# Substitutions in a helical minibinder against a hemerythrin domain

The surface covered by the binder was a mostly helical face of a hemerythrin domain-containing protein from Alphaproteobacteria. Phenylalanine, leucine and methionine side chains formed a nonpolar strip along it, bordered by charged and polar residues. The binder, 63 residues long, laid two helices over this strip.

Target sequence: MADGLELENRTSLPEHMRELVKLFPRDGWATHPNFGALTRFWLDRHGMFRELMTHLHNDARLMADKGMDPQTYARRLSRFGGLFVGQLHEHHTVEDHHYFPLLVAREKPLQAGFDLLDADHHAIDEHLHAFTEEANALLMSANQPEASSAYGLAARFSQTLSGLDRMLDRHLVDEEEIIVPVLLKHGEGSFGG

Starting binder sequence: MDDDDDELRENLLKFLKRLKEIFEEWVEEQKKNGKFDPKNIEGKRKHFLKYIEFVLEFLDALE

The predicted pose of the binder on its target:
């Protein structure tokens, strides 16, 4: 993966992967006759990951600014962080093992696009590992009697979350622009929907 | 912070209420298009249940 395609450095979907989204632009998705329950669920689930990321980031910023009790932050981080990691991993597992093979079989010229998305899932998994390590260190610090170091760790964690938010949003936007046009072109019934 | 939690909780409750409707609409569309296959319906039902579980876990985390 070279030439600015790595998720950490990608700012847009490469032009040769945009052939279908040019035919099915985003502003026409919701009114397309083939826009059905599967596509709505997929986009809504992506929205929930964006909400959860925003929530995690807001909490970390508030904690870094000493606006939240460290023990309260630790409880929230443990619950929301665990949900984020577990649910995102499950979402990508279903995509990798069930949906992406079906989609690429119907649109073989988009093989490179699906390879990109698969690489994104691996990159995100690596960043989720780093997320978990930082979160655990923060949880340990926040539960000590004098949790003063937790504020500094939260500031660093907020920076980590800002980077992950950007990468996740990049991935989700690009994924939507690869997968939704395939669903609209062929109809959801071709993919179990 | 508490206002953000309340707004998020409200949005999740609206989505949870709609999940049942979305699955029922999908089932009716399968029947209407002559695509009713019990194995396919069961696979999709399990998938929808995972979405419901996610929303419920998210709501539980807000308590």
């Amino acid at each position: 993966m070279a030439d600015g395609l790595e998720l950490e450095n990608r700012t847009s979907l490469p032009e040769h992967m945009r052939e279908l989204v040019k035919l099915f632009p985003r502003d026409g998705w919701a009114t397309h006759p083939n826009f059905g329950a599967l596509t709505r669920f997929w986009l809504d689930r992506h929205g929930m990951f964006r909400e959860l990321m925003t929530h995690l980031h807001n909490d970390a910023r508030l904690m870094a600014d000493k606006g939240m009790d460290p023990q309260t932050y630790a409880r929230r981080l443990s619950r929301f962080g665990g949900l984020f990691v577990g649910q995102l991993h499950e979402h990508h597992t279903v995509e990798d093992h069930h949906y992406f093979p079906l989609l690429v079989a119907r649109e073989k010229p988009l093989q490179a696009g699906f390879d990109l998305l698969d690489a994104d899932h691996h990159a995100i998994d690596e960043h989720l590992h780093a997320f978990t390590e930082e979160a655990n260190a923060l949880l340990m610090s926040a539960n000590q009697p004098e949790a003063s170091s937790a504020y500094g760790l939260a500031a660093r964690f907020s920076q980590t979350l800002s980077g992950l938010d950007r990468m996740l949003d990049r991935h989700l936007v690009d994924e939507e622009e690869i997968i939704v046009p395939v669903l609209l072109k062929h109809g959801e019934g071709s993919f179990g929907g | 912070m508490d206002d953000d939690d309340d707004e998020l909780r409200e949005n999740l409750l609206k989505f949870l209420k709609r999940l049942k409707e979305i699955f029922e609409e999908w089932v009716e569309e399968q029947k209407k298009n002559g695509k009713f296959d019990p194995k396919n319906i069961e696979g999709k039902r399990k998938h929808f249940l995972k979405y419901i579980e996610f929303v419920l876990e998210f709501l539980d985390a807000l308590e």

All structures and binding effects here were computed, and would have to be checked by experiment. Each variant was made from the template, meaning the best design up to that point, and compared with it. Substitutions always refer to the binder.

## 1. D5A and Y51F

The variant combining D5A and Y51F ranked worse than the starting design. In the first helix, D5 had formed a hydrogen bond with target H55 and a salt bridge with target R76. In the second, Y51 had rested against target F41 and R45. The variant could not be placed reliably on the target, and the cost of losing the carboxylate could not be separated from that of losing the hydroxyl.

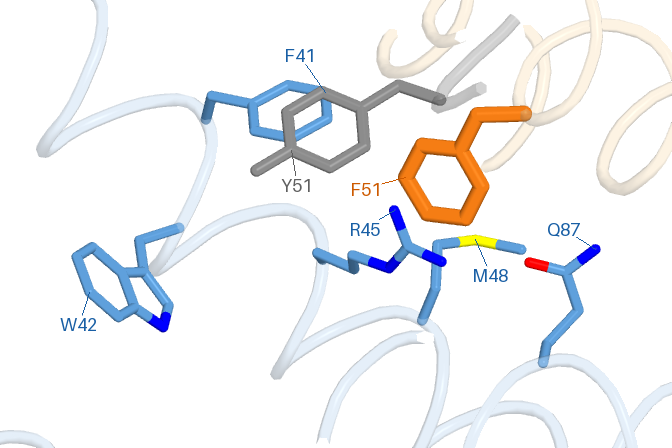
Y51F, with the old side chain in gray, the new one in orange, and target F41, W42, R45, M48 and Q87 in blue. Here and below, any dashes link polar atoms that lie close in one sampled model; a bond that most other predictions lack is treated as absent in the text.

## 2. E25Y

With E25Y, predicted affinity fell. E25, in the first helix, had paired with target R40, a salt bridge that neutral tyrosine cannot make. Losing it was a plausible cause, although the modelled complex was too uncertain to show where the ring went.

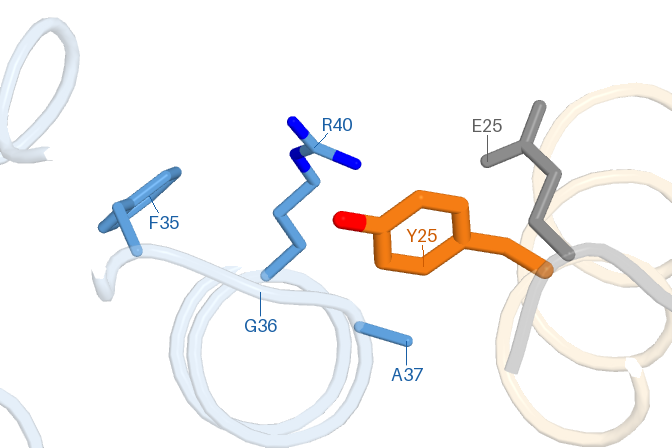
E25Y beside target F35, G36, A37 and R40.

## 3. D5Q

D5Q was predicted to weaken binding. Glutamine can still form hydrogen bonds, but it is longer than aspartate and lacks the charge that had attracted target R76. No dependable binding arrangement emerged, so the importance of that charge remained an inference.

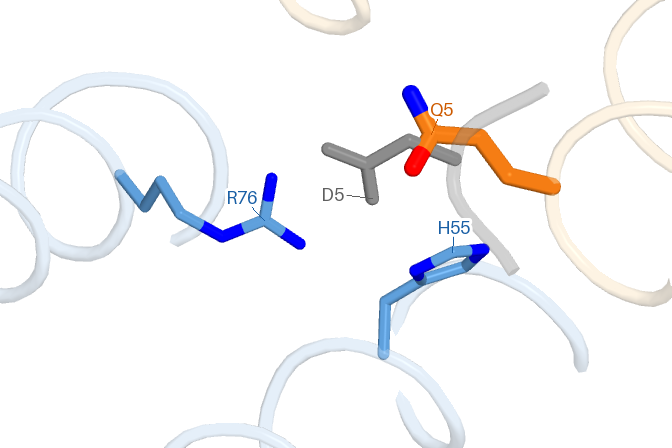
D5Q with target H55 and R76.

## 4. F58R

The modelled interaction got weaker with F58R. From the second helix, F58 had sat among target L52, F80 and L83. Burying a charged group in such nonpolar surroundings is usually costly, which may explain the result, though the variant's position on the target was unresolved.

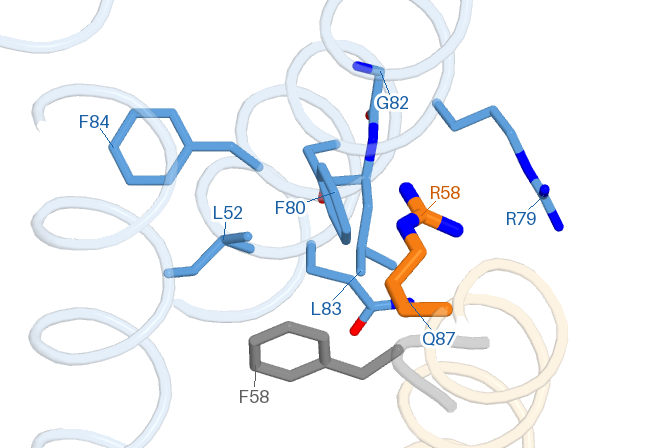
F58R, laid onto the earlier design's pose, near target L52, R79, F80, L83 and F84.

## 5. M1W and E63Y

Substituting both ends of the chain, with M1W and E63Y, gave a variant that ranked worse. M1 had touched target L62, M68 and R76, while E63 had only grazed target R79. Neither new ring could be located with confidence, and neither substitution could be blamed individually. The starting design remained the template.

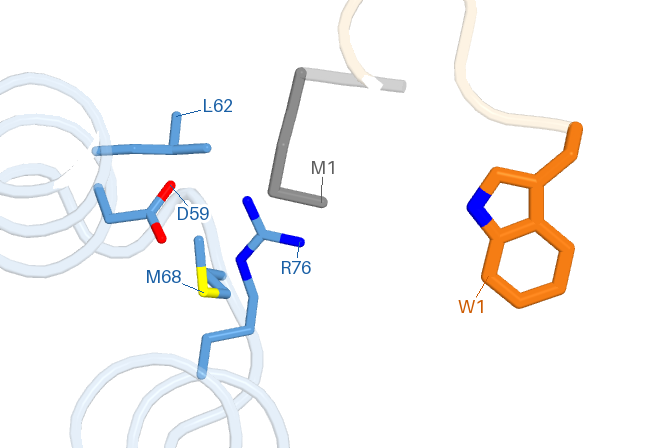
M1W, laid onto the earlier design's pose, with target D59, L62, M68 and R76.

## 6. L8F

Predicted affinity rose sharply with L8F. In the first helix, leucine had contacted target E51 and H55. Phenylalanine kept both and also reached target L52 and F80, suggesting that the larger ring filled nonpolar space that leucine had left open.

Nearby, binder N11 gained a hydrogen bond to target E51 and binder F15 met target G47, while binder F54 lost contact with target L83. This variant became the template.

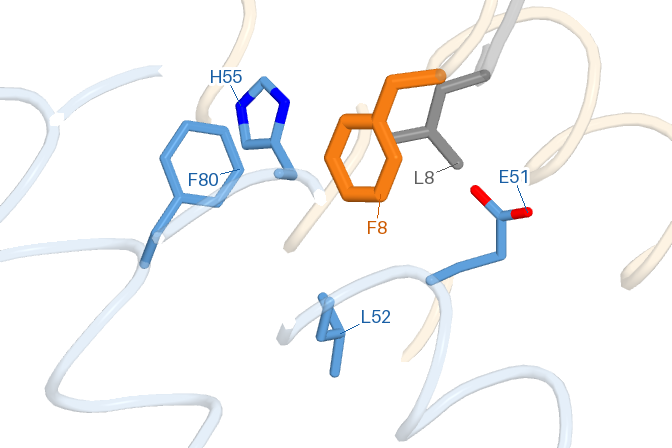
L8F among target E51, L52, H55 and F80.

## 7. G43F

G43F left the ranking essentially unchanged. Neither glycine nor phenylalanine made a lasting contact with the target from this second-helix position. Binder I22 picked up a contact with target D44, to no evident benefit, and the substitution was not kept.

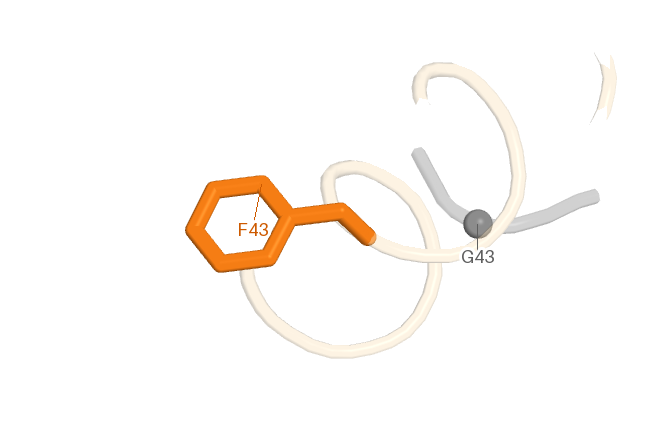
G43F, with no target residue close enough to be drawn.

## 8. F8H and F58M

Together, F8H and F58M made the modelled interaction much weaker. Both phenylalanines had leaned on target L52 and F80, so the pair altered one nonpolar patch from two sides. The variant had no trustworthy placement, and this result alone could not distinguish the effect of the more polar histidine from that of the methionine.

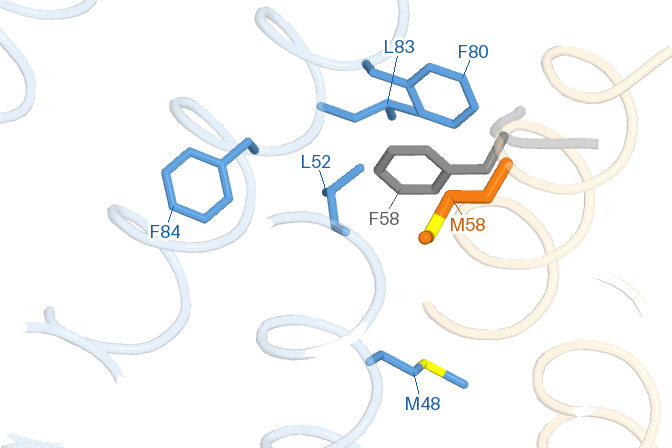
F58M in the double variant, with target M48, L52, F80, L83 and F84.

## 9. F58M

F58M alone, with F8 retained, was predicted to strengthen binding greatly. Methionine kept the contacts with target L52 and F80 but gave up target L83, which binder F54 regained. Binder L19 also reached target M48.

A flexible nonpolar chain may have fitted between binder F8 and F54 better than a rigid ring, without the charge that arginine had brought. The comparison also pointed to F8H as the damaging substitution in variant 8. The template now carried L8F and F58M.

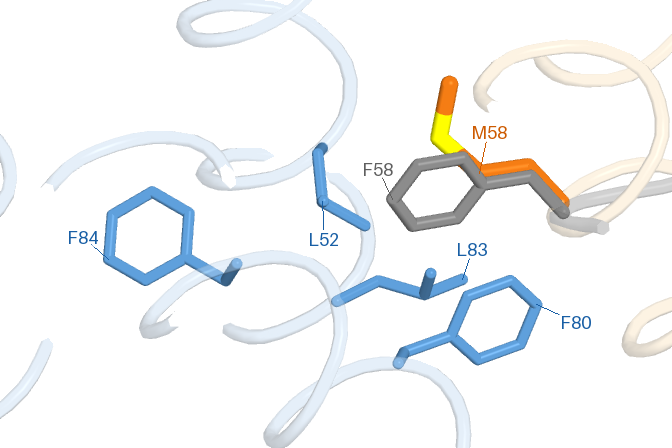
F58M with target L52, F80, L83 and F84.

## 10. F54H

The F54H variant ranked far worse. F54 had projected from the second helix into the middle of the strip, touching target M48, F49, L52, L83 and Q87. Histidine retained only Q87 from that group and formed a hydrogen bond with target R45.

Binder L19 and V55 also lost target M48, and binder M58 exchanged target F80 for M48. The hydrogen bond apparently could not repay so much lost nonpolar packing.

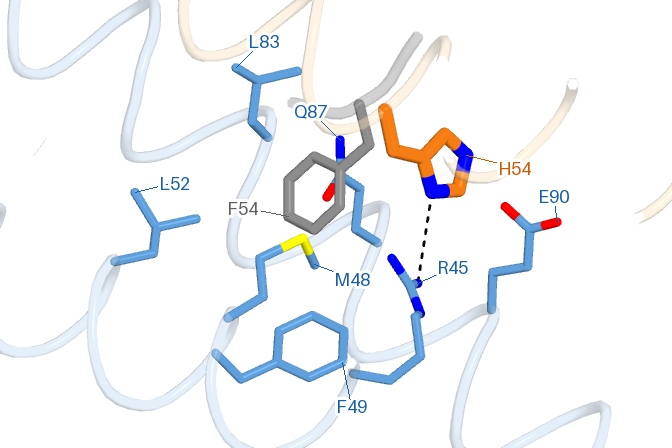
F54H surrounded by target R45, M48, F49, L52, L83, Q87 and E90.

## 11. D5W

Predicted affinity fell steeply with D5W. In the template, D5 formed its salt bridge with target R76 while lying near the like charge of target D59. Tryptophan spread over target H55, D59, R76 and F80 and hydrogen-bonded to D59.

Despite this added contact, the salt bridge was gone. Binder D4 also lost target N58, binder F15 lost target G47 and E51, and binder R18 approached the like-charged target R40. Every variant that replaced D5 ranked worse, consistent with a need for its negative charge.

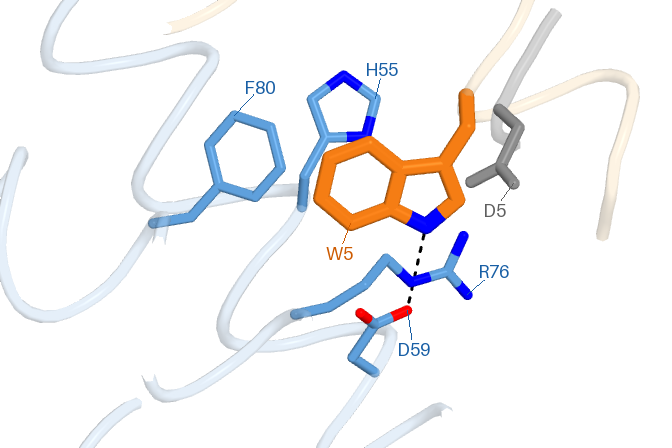
D5W with target H55, D59, R76 and F80.

## 12. F15L

F15L weakened the modelled interaction. From the first helix, phenylalanine had covered target D44, G47, M48 and E51, whereas leucine reached only D44 and M48. Binder L19 and V55 lost target M48, although binder M58 gained it. A broad ring probably suited the shallow surface over the target's glycine better than a smaller, branched side chain.

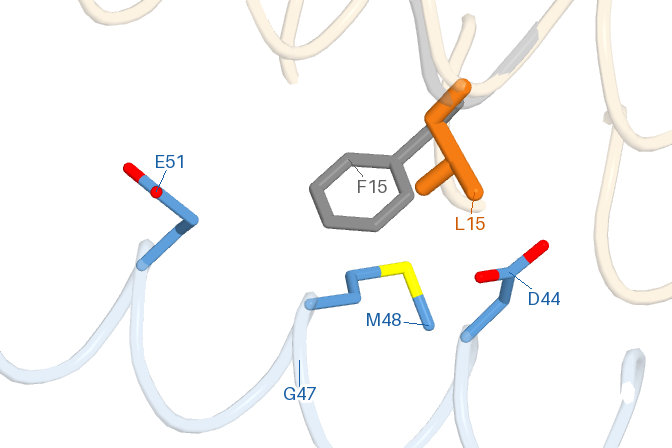
F15L opposite target D44, G47, M48 and E51.

## 13. W26F and N40F

The variant with W26F and N40F ranked better. In the first helix, W26 had touched target A37, and F26 met target L38 instead. In the second, N40 had made no persistent contact, while F40 lay against the target loop residues G192 and G193.

Binder E29 gained a hydrogen bond to the backbone of target A37. Binder K44 traded its hydrogen bond to the backbone of target G192 for one to target Y99, and also touched target L38. This end of the interface seemed to fit more closely, but neither substitution was tested alone. Both entered the template.

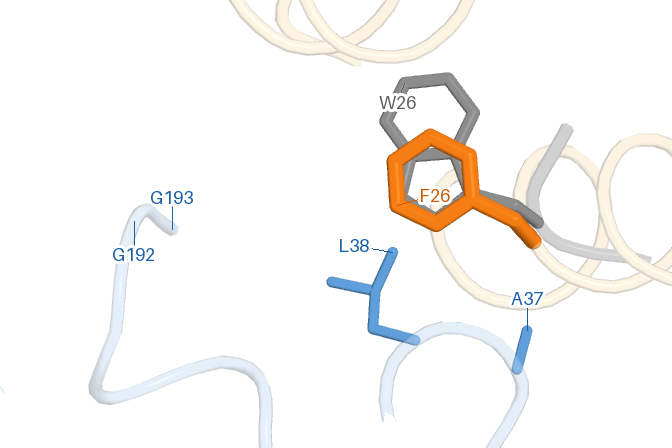
W26F near target A37, L38, G192 and G193.

## 14. G43F

On the updated template, G43F was predicted to weaken binding. This time the ring reached target H98, and binder Y51 gained a hydrogen bond to target H91. However, binder F26 lost target L38, and binder E29 lost its bond to target A37. Both interactions had appeared only with variant 13, which may explain why the same substitution had been neutral earlier.

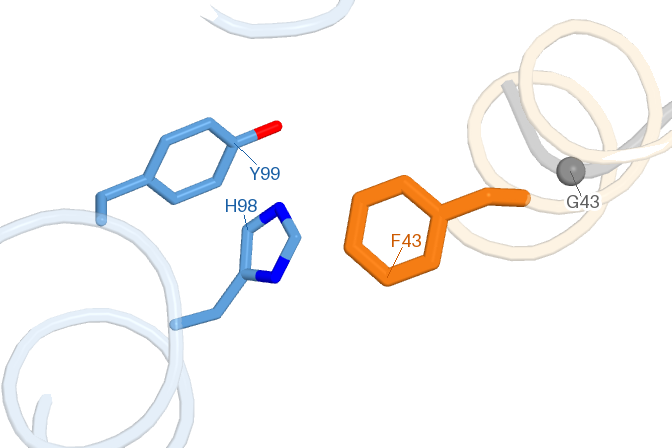
G43F beside target H98 and Y99.

## 15. D37S

Predicted affinity held about level with D37S. This position in the binder's connecting loop had no stable contact with the target as either residue. The neighbouring binder F36 gained contacts with target L38, G189 and G192, but these brought no clear advantage, and the template kept D37.

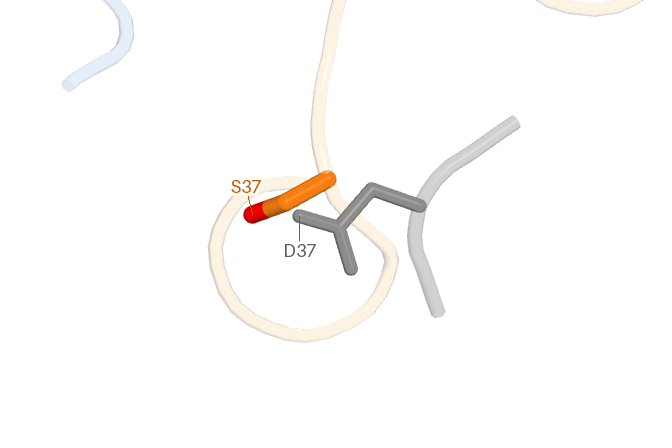
D37S, with no target residue near enough to be shown.

## 16. K44L

K44L lowered predicted affinity. From the second helix, lysine had touched target L38 and hydrogen-bonded to target Y99. Leucine, which has no polar tip, contacted target F41 instead.

Binder F26 shifted from target L38 to A37, binder E29 lost its bond to the target backbone, and binder F40 lost target G193. New contacts from binder F36 to target E188 and G189 apparently did not compensate, and K44 was retained.

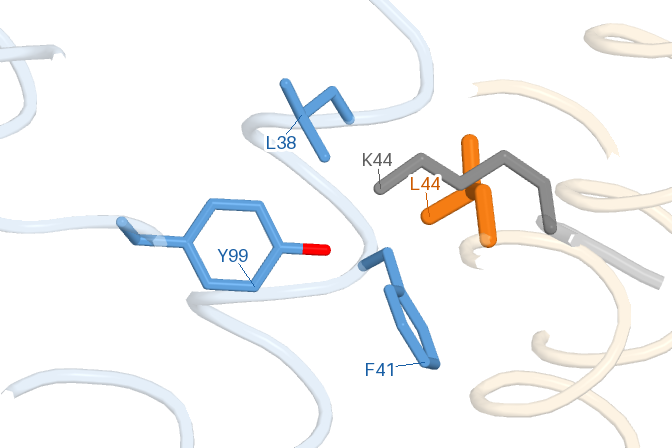
K44L with target L38, F41 and Y99.

## The final design

Variant 13 was the best overall. It carried L8F, W26F, N40F and F58M, ranked far better than the starting design, and had a confidently predicted interface.

Final binder sequence: MDDDDDEFRENLLKFLKRLKEIFEEFVEEQKKNGKFDPKFIEGKRKHFLKYIEFVLEMLDALE

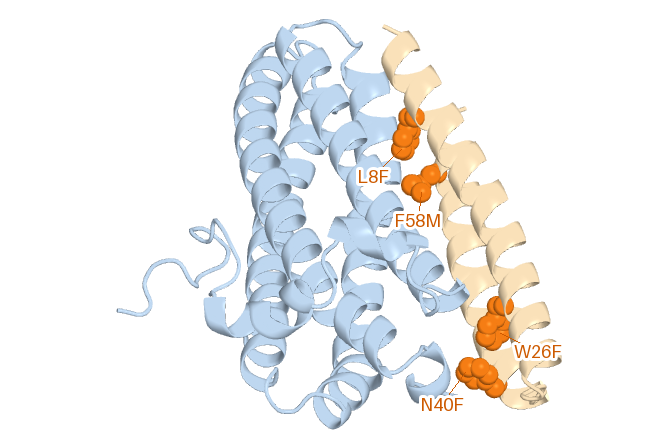
The final complex, with the target in pale blue, the binder in pale orange and side chains that differ from the start as orange spheres.

## What the predictions favored

Along the target's nonpolar strip of M48, F49, L52, F80 and L83, the predictions favored phenylalanine at binder positions 8, 15 and 54, with a flexible methionine at 58. Near target L38 and the G192–G193 loop, they favored phenylalanines at 26 and 40, supported only as a pair.

Around the border, they favored polar side chains with specific partners: binder D5 with target R76, binder E25 with target R40, and binder K44 with target Y99. The substitutions tried at positions 37 and 43 offered no gain.

The modelled results argued against histidine at 8 or 54, arginine at 58, the smaller leucine at 15, and aromatic rings at both chain ends together. They also argued against trading a border salt bridge or hydrogen bond for hydrophobic bulk, even where the new side chain touched more of the target.